Mutations in an antibody Fv designed against a helix-turn-helix regulator

The binder covers a mostly helical surface of a helix-turn-helix transcriptional regulator from Hyphomicrobiales. The patch combines tryptophans and aliphatic side chains with arginines, glutamates and short stretches of loop. All structures and outcomes here are computed rather than measured, with each mutation's effect inferred from a prediction of the interface.

Target sequence: MGKFKTSRGPEKIANLSLRERECLLWVARGKSSWGIGVILGISENTVNFHIKNVMRKLEVTSRTVAAMKAVEFGIIEL

Starting antibody Fv: VH: QVQLVQSGAEVKKPGSSVKVSCKASGGTFSDYIISWVRQAPGQGLEWMGGINIEYGATNYAQKFQGRVTITADESTSTAYMELSSLRSEDTAVYYCARAIREEDGDFSEYIPALDIWGQGTTVTVSS VL: QSALTQPASVSASPGQSITISCTGTSSDKESYNFLSWYQQHPGKAPKLLIFDVSKRPSGVSHRFSGSKSGNTASLTISGLQAEDEADYYCSSVDKSRRIVFGTGTKVTVL

Binder residues carry H: for the heavy chain or L: for the light chain, and target residues have no prefix. Numbering runs sequentially along each chain and follows no antibody scheme. Each trial modifies the incumbent, the best design so far.

Trial 1. L:K95R exchanges one basic side chain for another in CDR-L3, where the backbone of L:Lys95 hydrogen-bonds to Trp34. The predicted interaction with the target is essentially unaffected, and the starting design remains the incumbent. The arginine adds some packing on Trp34 and keeps the hydrogen bond, which probably depends little on the side chain.

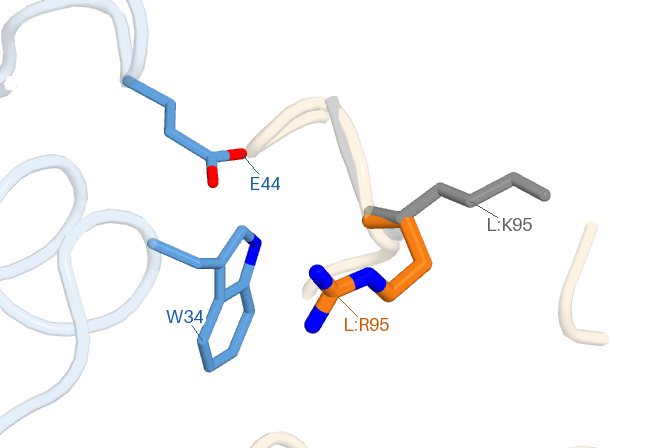
L:K95R beside Trp34 and Glu44, with the old side chain in gray, the new one in orange and target residues in blue. Here and below, any dashes link polar atoms that lie close in one sampled model; only those that persist from model to model count as bonds in the text.

Trial 2. H:Y55I is combined with L:K95R. In CDR-H2, H:Tyr55 lies against Arg19 and Ile42 and hydrogen-bonds to Glu22. With both mutations, the binder is expected to bind more tightly, and it becomes the incumbent. The isoleucine only grazes Arg19, Gly41 and Ile42, while H:Asn52 loses its hydrogen bond to the Leu40 backbone and L:Phe34 gains contact with Ile39. Since L:K95R alone changes little, H:Y55I is the likely cause, perhaps because a smaller residue lets the binder settle differently.

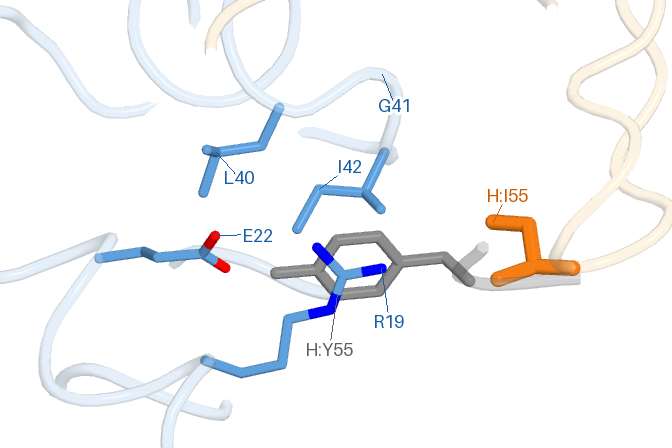
H:Y55I with Arg19, Glu22, Leu40, Gly41 and Ile42.

Trial 3. H:I55Y restores the tyrosine in place of that lightly engaged isoleucine, and L:S31R replaces a CDR-L1 serine resting on Trp34. Predicted binding suffers, and neither is kept. The tyrosine contacts Ile42 and hydrogen-bonds to Arg19, and L:Arg31 still touches Trp34. The bond from H:Asn52 to Leu40 returns and L:Phe34 leaves Ile39, suggesting that the tyrosine reverses the earlier adjustment, although the arginine may also carry a cost.

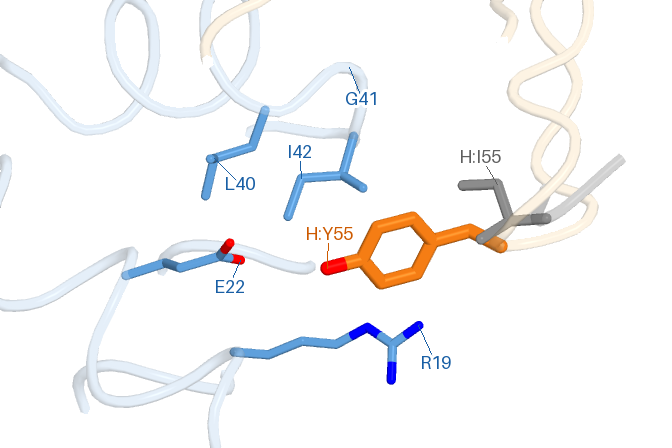
H:I55Y with Arg19, Glu22, Leu40, Gly41 and Ile42.

Trial 4. H:D104R reverses the charge of a CDR-H3 aspartate that forms a salt bridge with Arg29, and L:R95K reverts the arginine whose backbone bonds to Trp34. The modelled interaction between the target and this variant suffers, so the incumbent stands. The backbone bond survives, but H:Arg104 finds no lasting partner. Losing the salt bridge and placing a positive charge near Arg29 is a plausible cause, though the mutations are not separated.

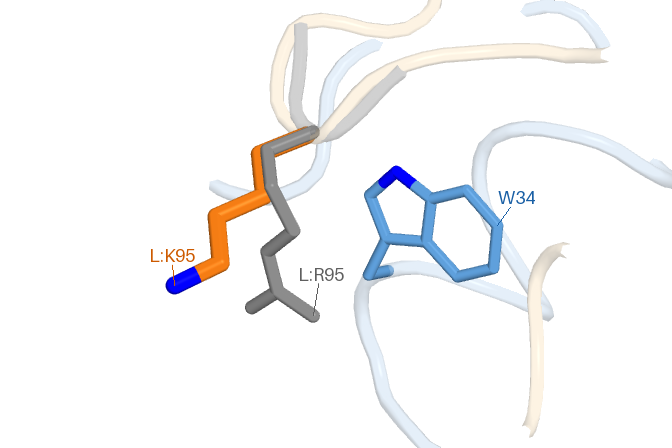
L:R95K beside Trp34.

Trial 5. L:E30H and L:R97F alter two light-chain loops. L:Glu30 hydrogen-bonds to Ser32 and leans on Trp34, while L:Arg97 lies along Gly37, Val38 and Ile42 and bonds to the Ile42 backbone. With this pair, the binder is expected to bind less tightly, and the variant is dropped. It cannot be placed reliably on the target, so its contacts are unknown. Phenylalanine cannot donate the arginine's hydrogen bond, but either mutation could be responsible.

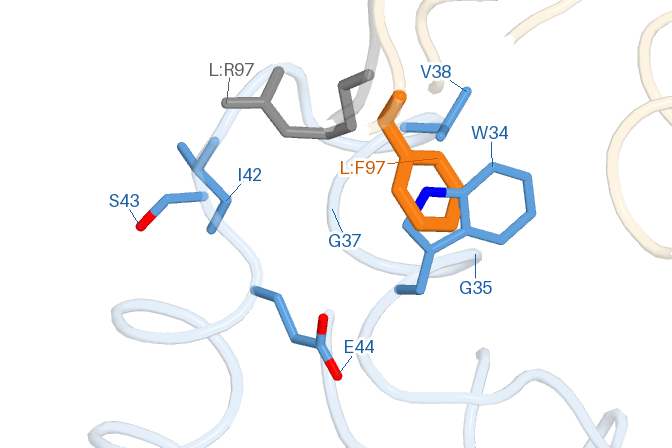
L:R97F, overlaid on the incumbent's pose, with Trp34, Gly37, Val38 and Ile42.

Trial 6. H:Y110G removes a CDR-H3 ring that sits against Ile39 and Leu40, at a residue that also shares a backbone-to-backbone hydrogen bond with Ile39. Computed binding suffers, and the tyrosine stays. No dependable arrangement of the complex emerges. Glycine presumably gives up the hydrophobic packing and loosens the backbone that pairs with the target.

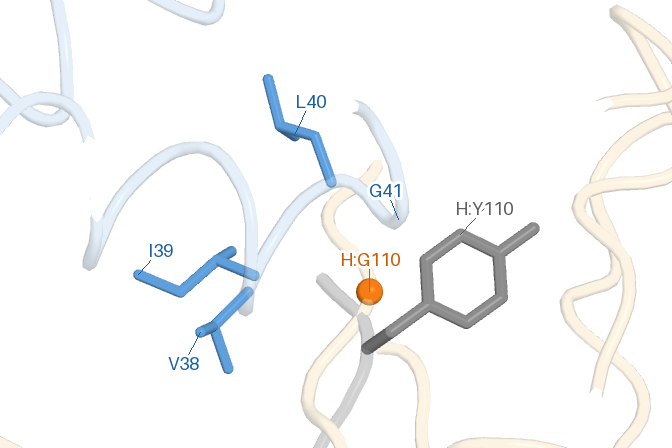
H:Y110G with Val38, Ile39, Leu40 and Gly41.

Trial 7. L:E30M and L:S31N replace neighbors that both touch Trp34, with the glutamate also bonding to Ser32. The predicted interaction suffers greatly, and both are discarded. The binder's position is too uncertain for contacts to be read. Methionine is a poor substitute for a carboxylate as a hydrogen-bond acceptor, which may explain part of the loss.

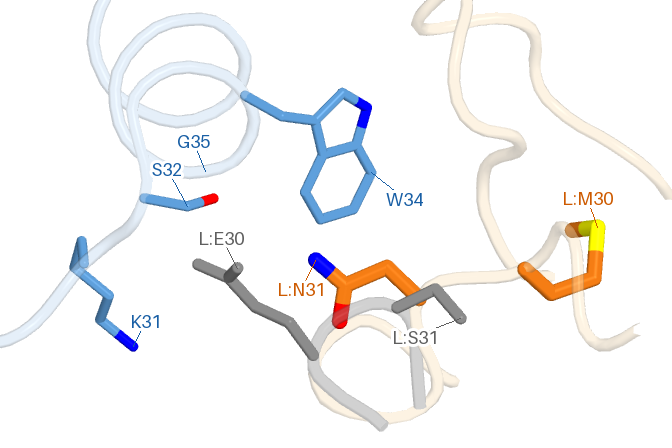
L:E30M and L:S31N, overlaid on the incumbent's pose, with Lys31, Ser32, Trp34 and Gly35.

Trial 8. L:E30D shortens the acidic side chain that reaches Ser32 and Trp34, and L:R95K again changes the residue whose backbone bonds to Trp34. The binder is expected to bind less tightly, and the incumbent holds. This variant also lacks a trustworthy pose. Both charges are conserved, and lysine and arginine perform alike in trial 1, so the glutamate's reach probably matters.

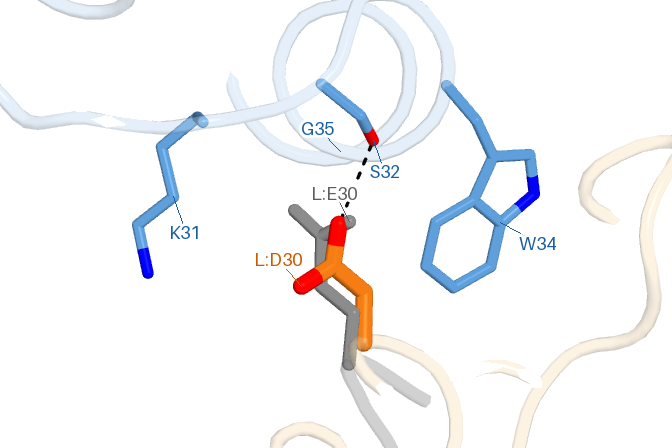
L:E30D with Lys31, Ser32, Trp34 and Gly35.

Trial 9. H:N52D changes an asparagine that hydrogen-bonds to the Gly41 backbone, and H:P112T changes a CDR-H3 proline resting on Val38. For this pair, predicted binding suffers severely, and neither is carried forward. The new contacts cannot be assigned. Aspartate lacks the amide's hydrogen-bond donor and threonine lacks proline's rigidity, and either loss could unsettle the interface.

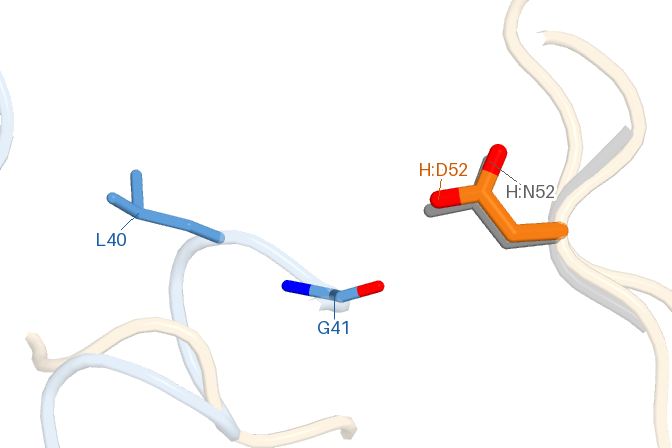
H:N52D, overlaid on the incumbent's pose, with Leu40 and Gly41.

Trial 10. H:E109R reverses the charge of a CDR-H3 glutamate lying against Trp26. The modelled interaction between the target and this variant benefits, making it the incumbent. The arginine touches the same tryptophan, so the contacts alone do not explain the gain. Its flat, cationic guanidinium group may suit an indole ring better than a carboxylate does.

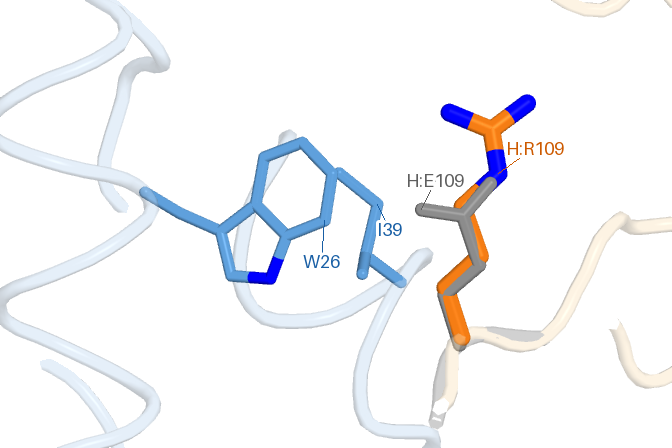
H:E109R with Trp26 and Ile39.

Trial 11. H:Y110F removes the hydroxyl from the ring on Ile39 and Leu40, and L:F34V shrinks a CDR-L1 residue that contacts Trp34 and Val38. With these mutations, the binder is expected to bind far less tightly, and the incumbent is retained. No reliable pose is obtained. Valine is the more drastic substitution and may leave a hydrophobic gap, although this trial alone cannot apportion the loss.

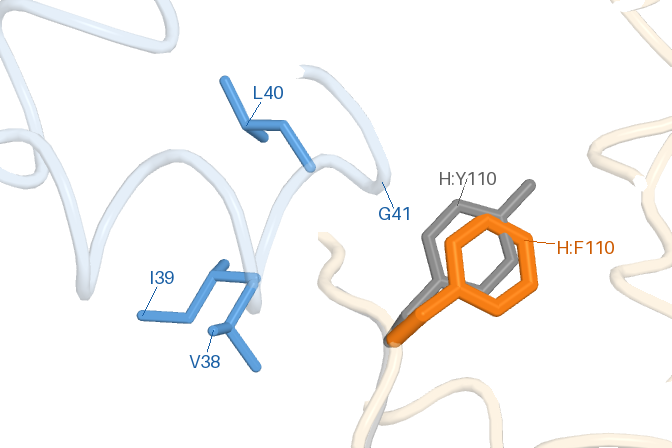
H:Y110F, overlaid on the incumbent's pose, with Val38, Ile39, Leu40 and Gly41.

Trial 12. H:D104I replaces the aspartate paired with Arg29, and H:R109Y replaces the arginine on Trp26. Computed binding improves, and both mutations enter the incumbent. H:Ile104 lies against Trp26 and Arg29, while H:Tyr109 spans Trp26 and Ile39. Broader nonpolar coverage around the tryptophan appears to outweigh the lost salt bridge, though neither mutation can be credited separately.

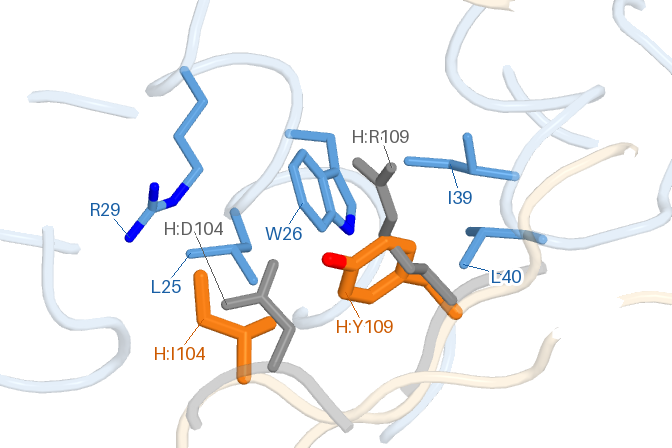
H:D104I and H:R109Y with Leu25, Trp26, Arg29, Ile39 and Leu40.

Trial 13. L:R97M removes the charge from the residue that runs along Gly37, Val38 and Ile42 and bonds to the Ile42 backbone. The predicted interaction is largely unaffected, and the incumbent keeps its arginine. Methionine retains Gly37 and Val38, loses Ile42, and reaches Trp34, Ser43 and Glu44. New packing by this long, flexible side chain may offset the missing hydrogen bond.

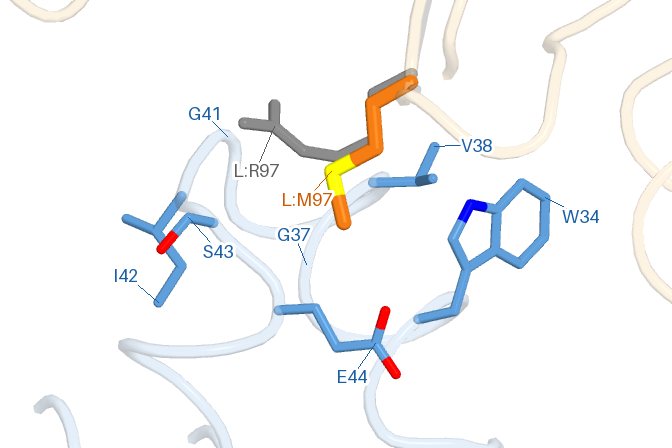
L:R97M with Trp34, Gly37, Val38, Ile42, Ser43 and Glu44.

Trial 14. H:I55Y is paired with L:E30S. The isoleucine brushes Arg19, Gly41 and Ile42, while the glutamate touches Trp34 and bonds to both the side chain and backbone of Ser32. The binder is expected to bind less tightly, and the pair is set aside. The tyrosine regains Arg19, Glu22 and Ile42, and H:Asn52 again bonds to Leu40. L:Ser30 keeps Trp34 but loses Ser32, probably because it is too short. Both mutations may contribute, and the tyrosine's extra contacts again fail to yield a better design.

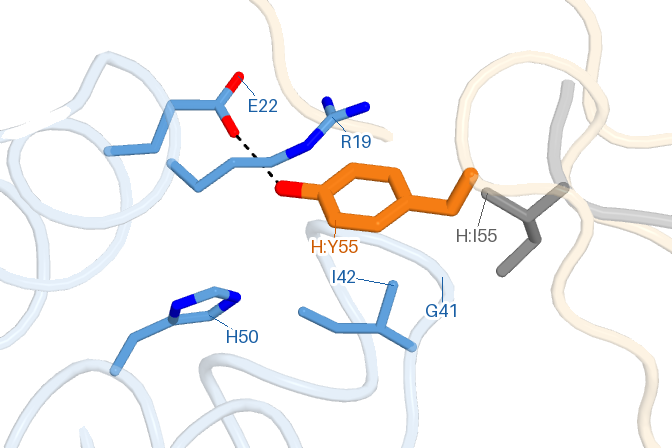
H:I55Y with Arg19, Glu22, Gly41, Ile42 and His50.

Trial 15. H:Y109L replaces the ring spanning Trp26 and Ile39, and L:E30S again replaces the glutamate at Ser32 and Trp34. Predicted binding suffers badly, leaving the incumbent unchanged. The variant has no well-defined placement. The loss exceeds that in trial 14, which shares L:E30S, hinting that leucine covers Trp26 less well than a flat ring does.

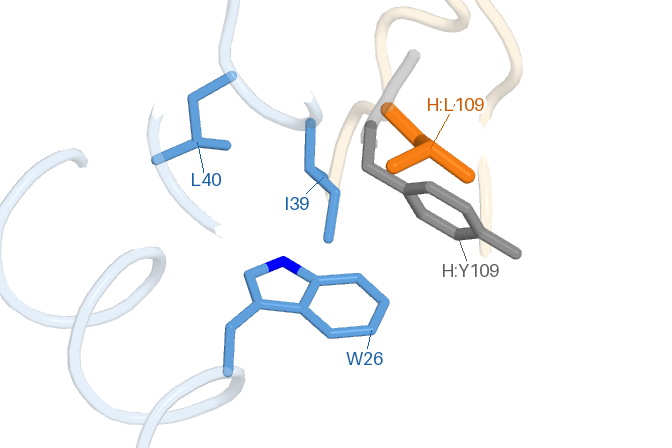
H:Y109L with Trp26, Ile39 and Leu40.

Trial 16. H:I100G and H:E102K change CDR-H3 residues that make no persistent contact with the target. The modelled interaction benefits, and the variant becomes the incumbent. Neither new residue engages the target consistently, so contacts offer no explanation. An indirect effect on the loop's shape or charge is possible.

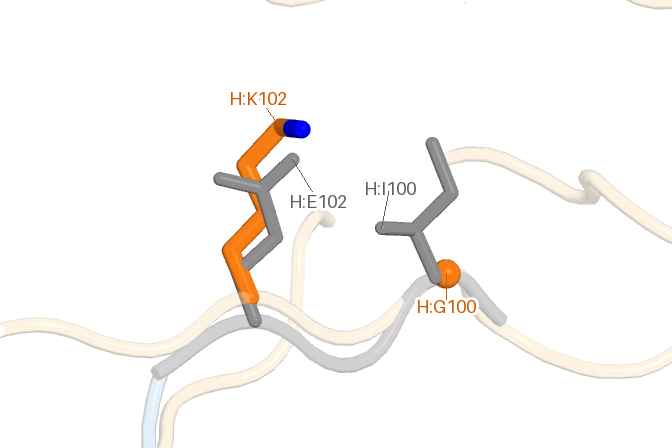
H:I100G and H:E102K, with no target residue near enough to be drawn.

Trial 17. H:D106E lengthens a CDR-H3 aspartate with no regular target partner, and H:Y110F alters the ring on Ile39, Leu40 and Gly41. With these mutations, the binder is expected to bind about as tightly, and the incumbent stays. H:Glu106 forms a salt bridge with Arg21, and H:Phe110 keeps the tyrosine's packing and backbone bond. The new bridge brings no evident net gain, and the hydroxyl seems dispensable, which points to L:F34V as the main liability in trial 11.

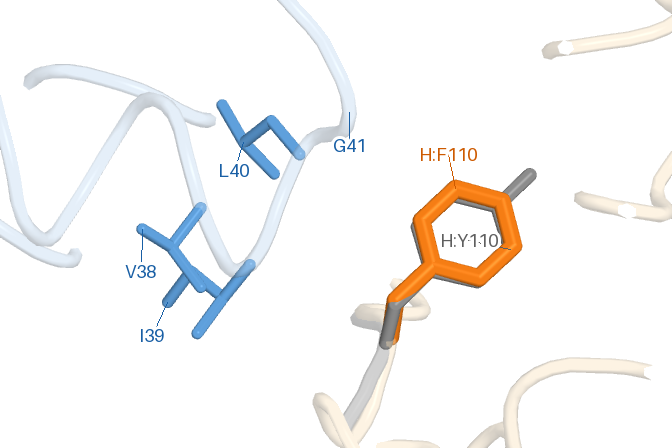
H:Y110F with Val38, Ile39, Leu40 and Gly41.

The best design overall comes from trial 16 and differs from the start by H:Y55I, H:I100G, H:E102K, H:D104I, H:E109Y and L:K95R. It is predicted to bind far better than the starting design, with moderate confidence in its interface.

Final design: VH: QVQLVQSGAEVKKPGSSVKVSCKASGGTFSDYIISWVRQAPGQGLEWMGGINIEIGATNYAQKFQGRVTITADESTSTAYMELSSLRSEDTAVYYCARAGRKEIGDFSYYIPALDIWGQGTTVTVSS VL: QSALTQPASVSASPGQSITISCTGTSSDKESYNFLSWYQQHPGKAPKLLIFDVSKRPSGVSHRFSGSKSGNTASLTISGLQAEDEADYYCSSVDRSRRIVFGTGTKVTVL

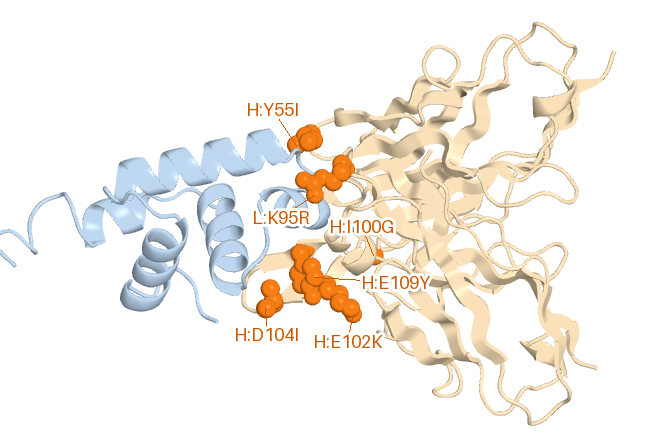
The whole final complex, with the target in pale blue, the binder in pale orange and side chains that differ from the start as orange spheres.

The predictions favor a binder that covers both Trp26 and Trp34 and the hydrophobic stretch from Val38 to Leu40. Around Trp26, the preferred combination is an aliphatic H:Ile104 with an aromatic H:Tyr109. Position H:110 calls for a ring, tyrosine or phenylalanine, with its backbone bonded to Ile39. H:Phe107 covers Leu18, Arg21, Glu22 and Leu25 but is never varied. H:Asn52 at Gly41 and H:Pro112 at Val38 are best retained, although they are tested only together.

In the light chain, the predictions favor an aromatic L:Phe34 against Trp34 and Val38, and a glutamate at L:30, long enough to bond to Ser32. Both inferences rest on paired mutations. The untested L:Val93 also touches Trp34, as does L:Arg95, which additionally pairs with Glu44 in the final design. Position L:97 accepts a long, flexible arginine or methionine.

The changes to avoid, on this computed evidence, are removing the interface rings at H:109, H:110 or L:34, replacing L:Glu30, returning tyrosine to H:55, and probably placing a positive charge at H:104. Added hydrogen bonds and salt bridges do not reliably improve predicted binding, while CDR-H3 residues outside the contact surface can.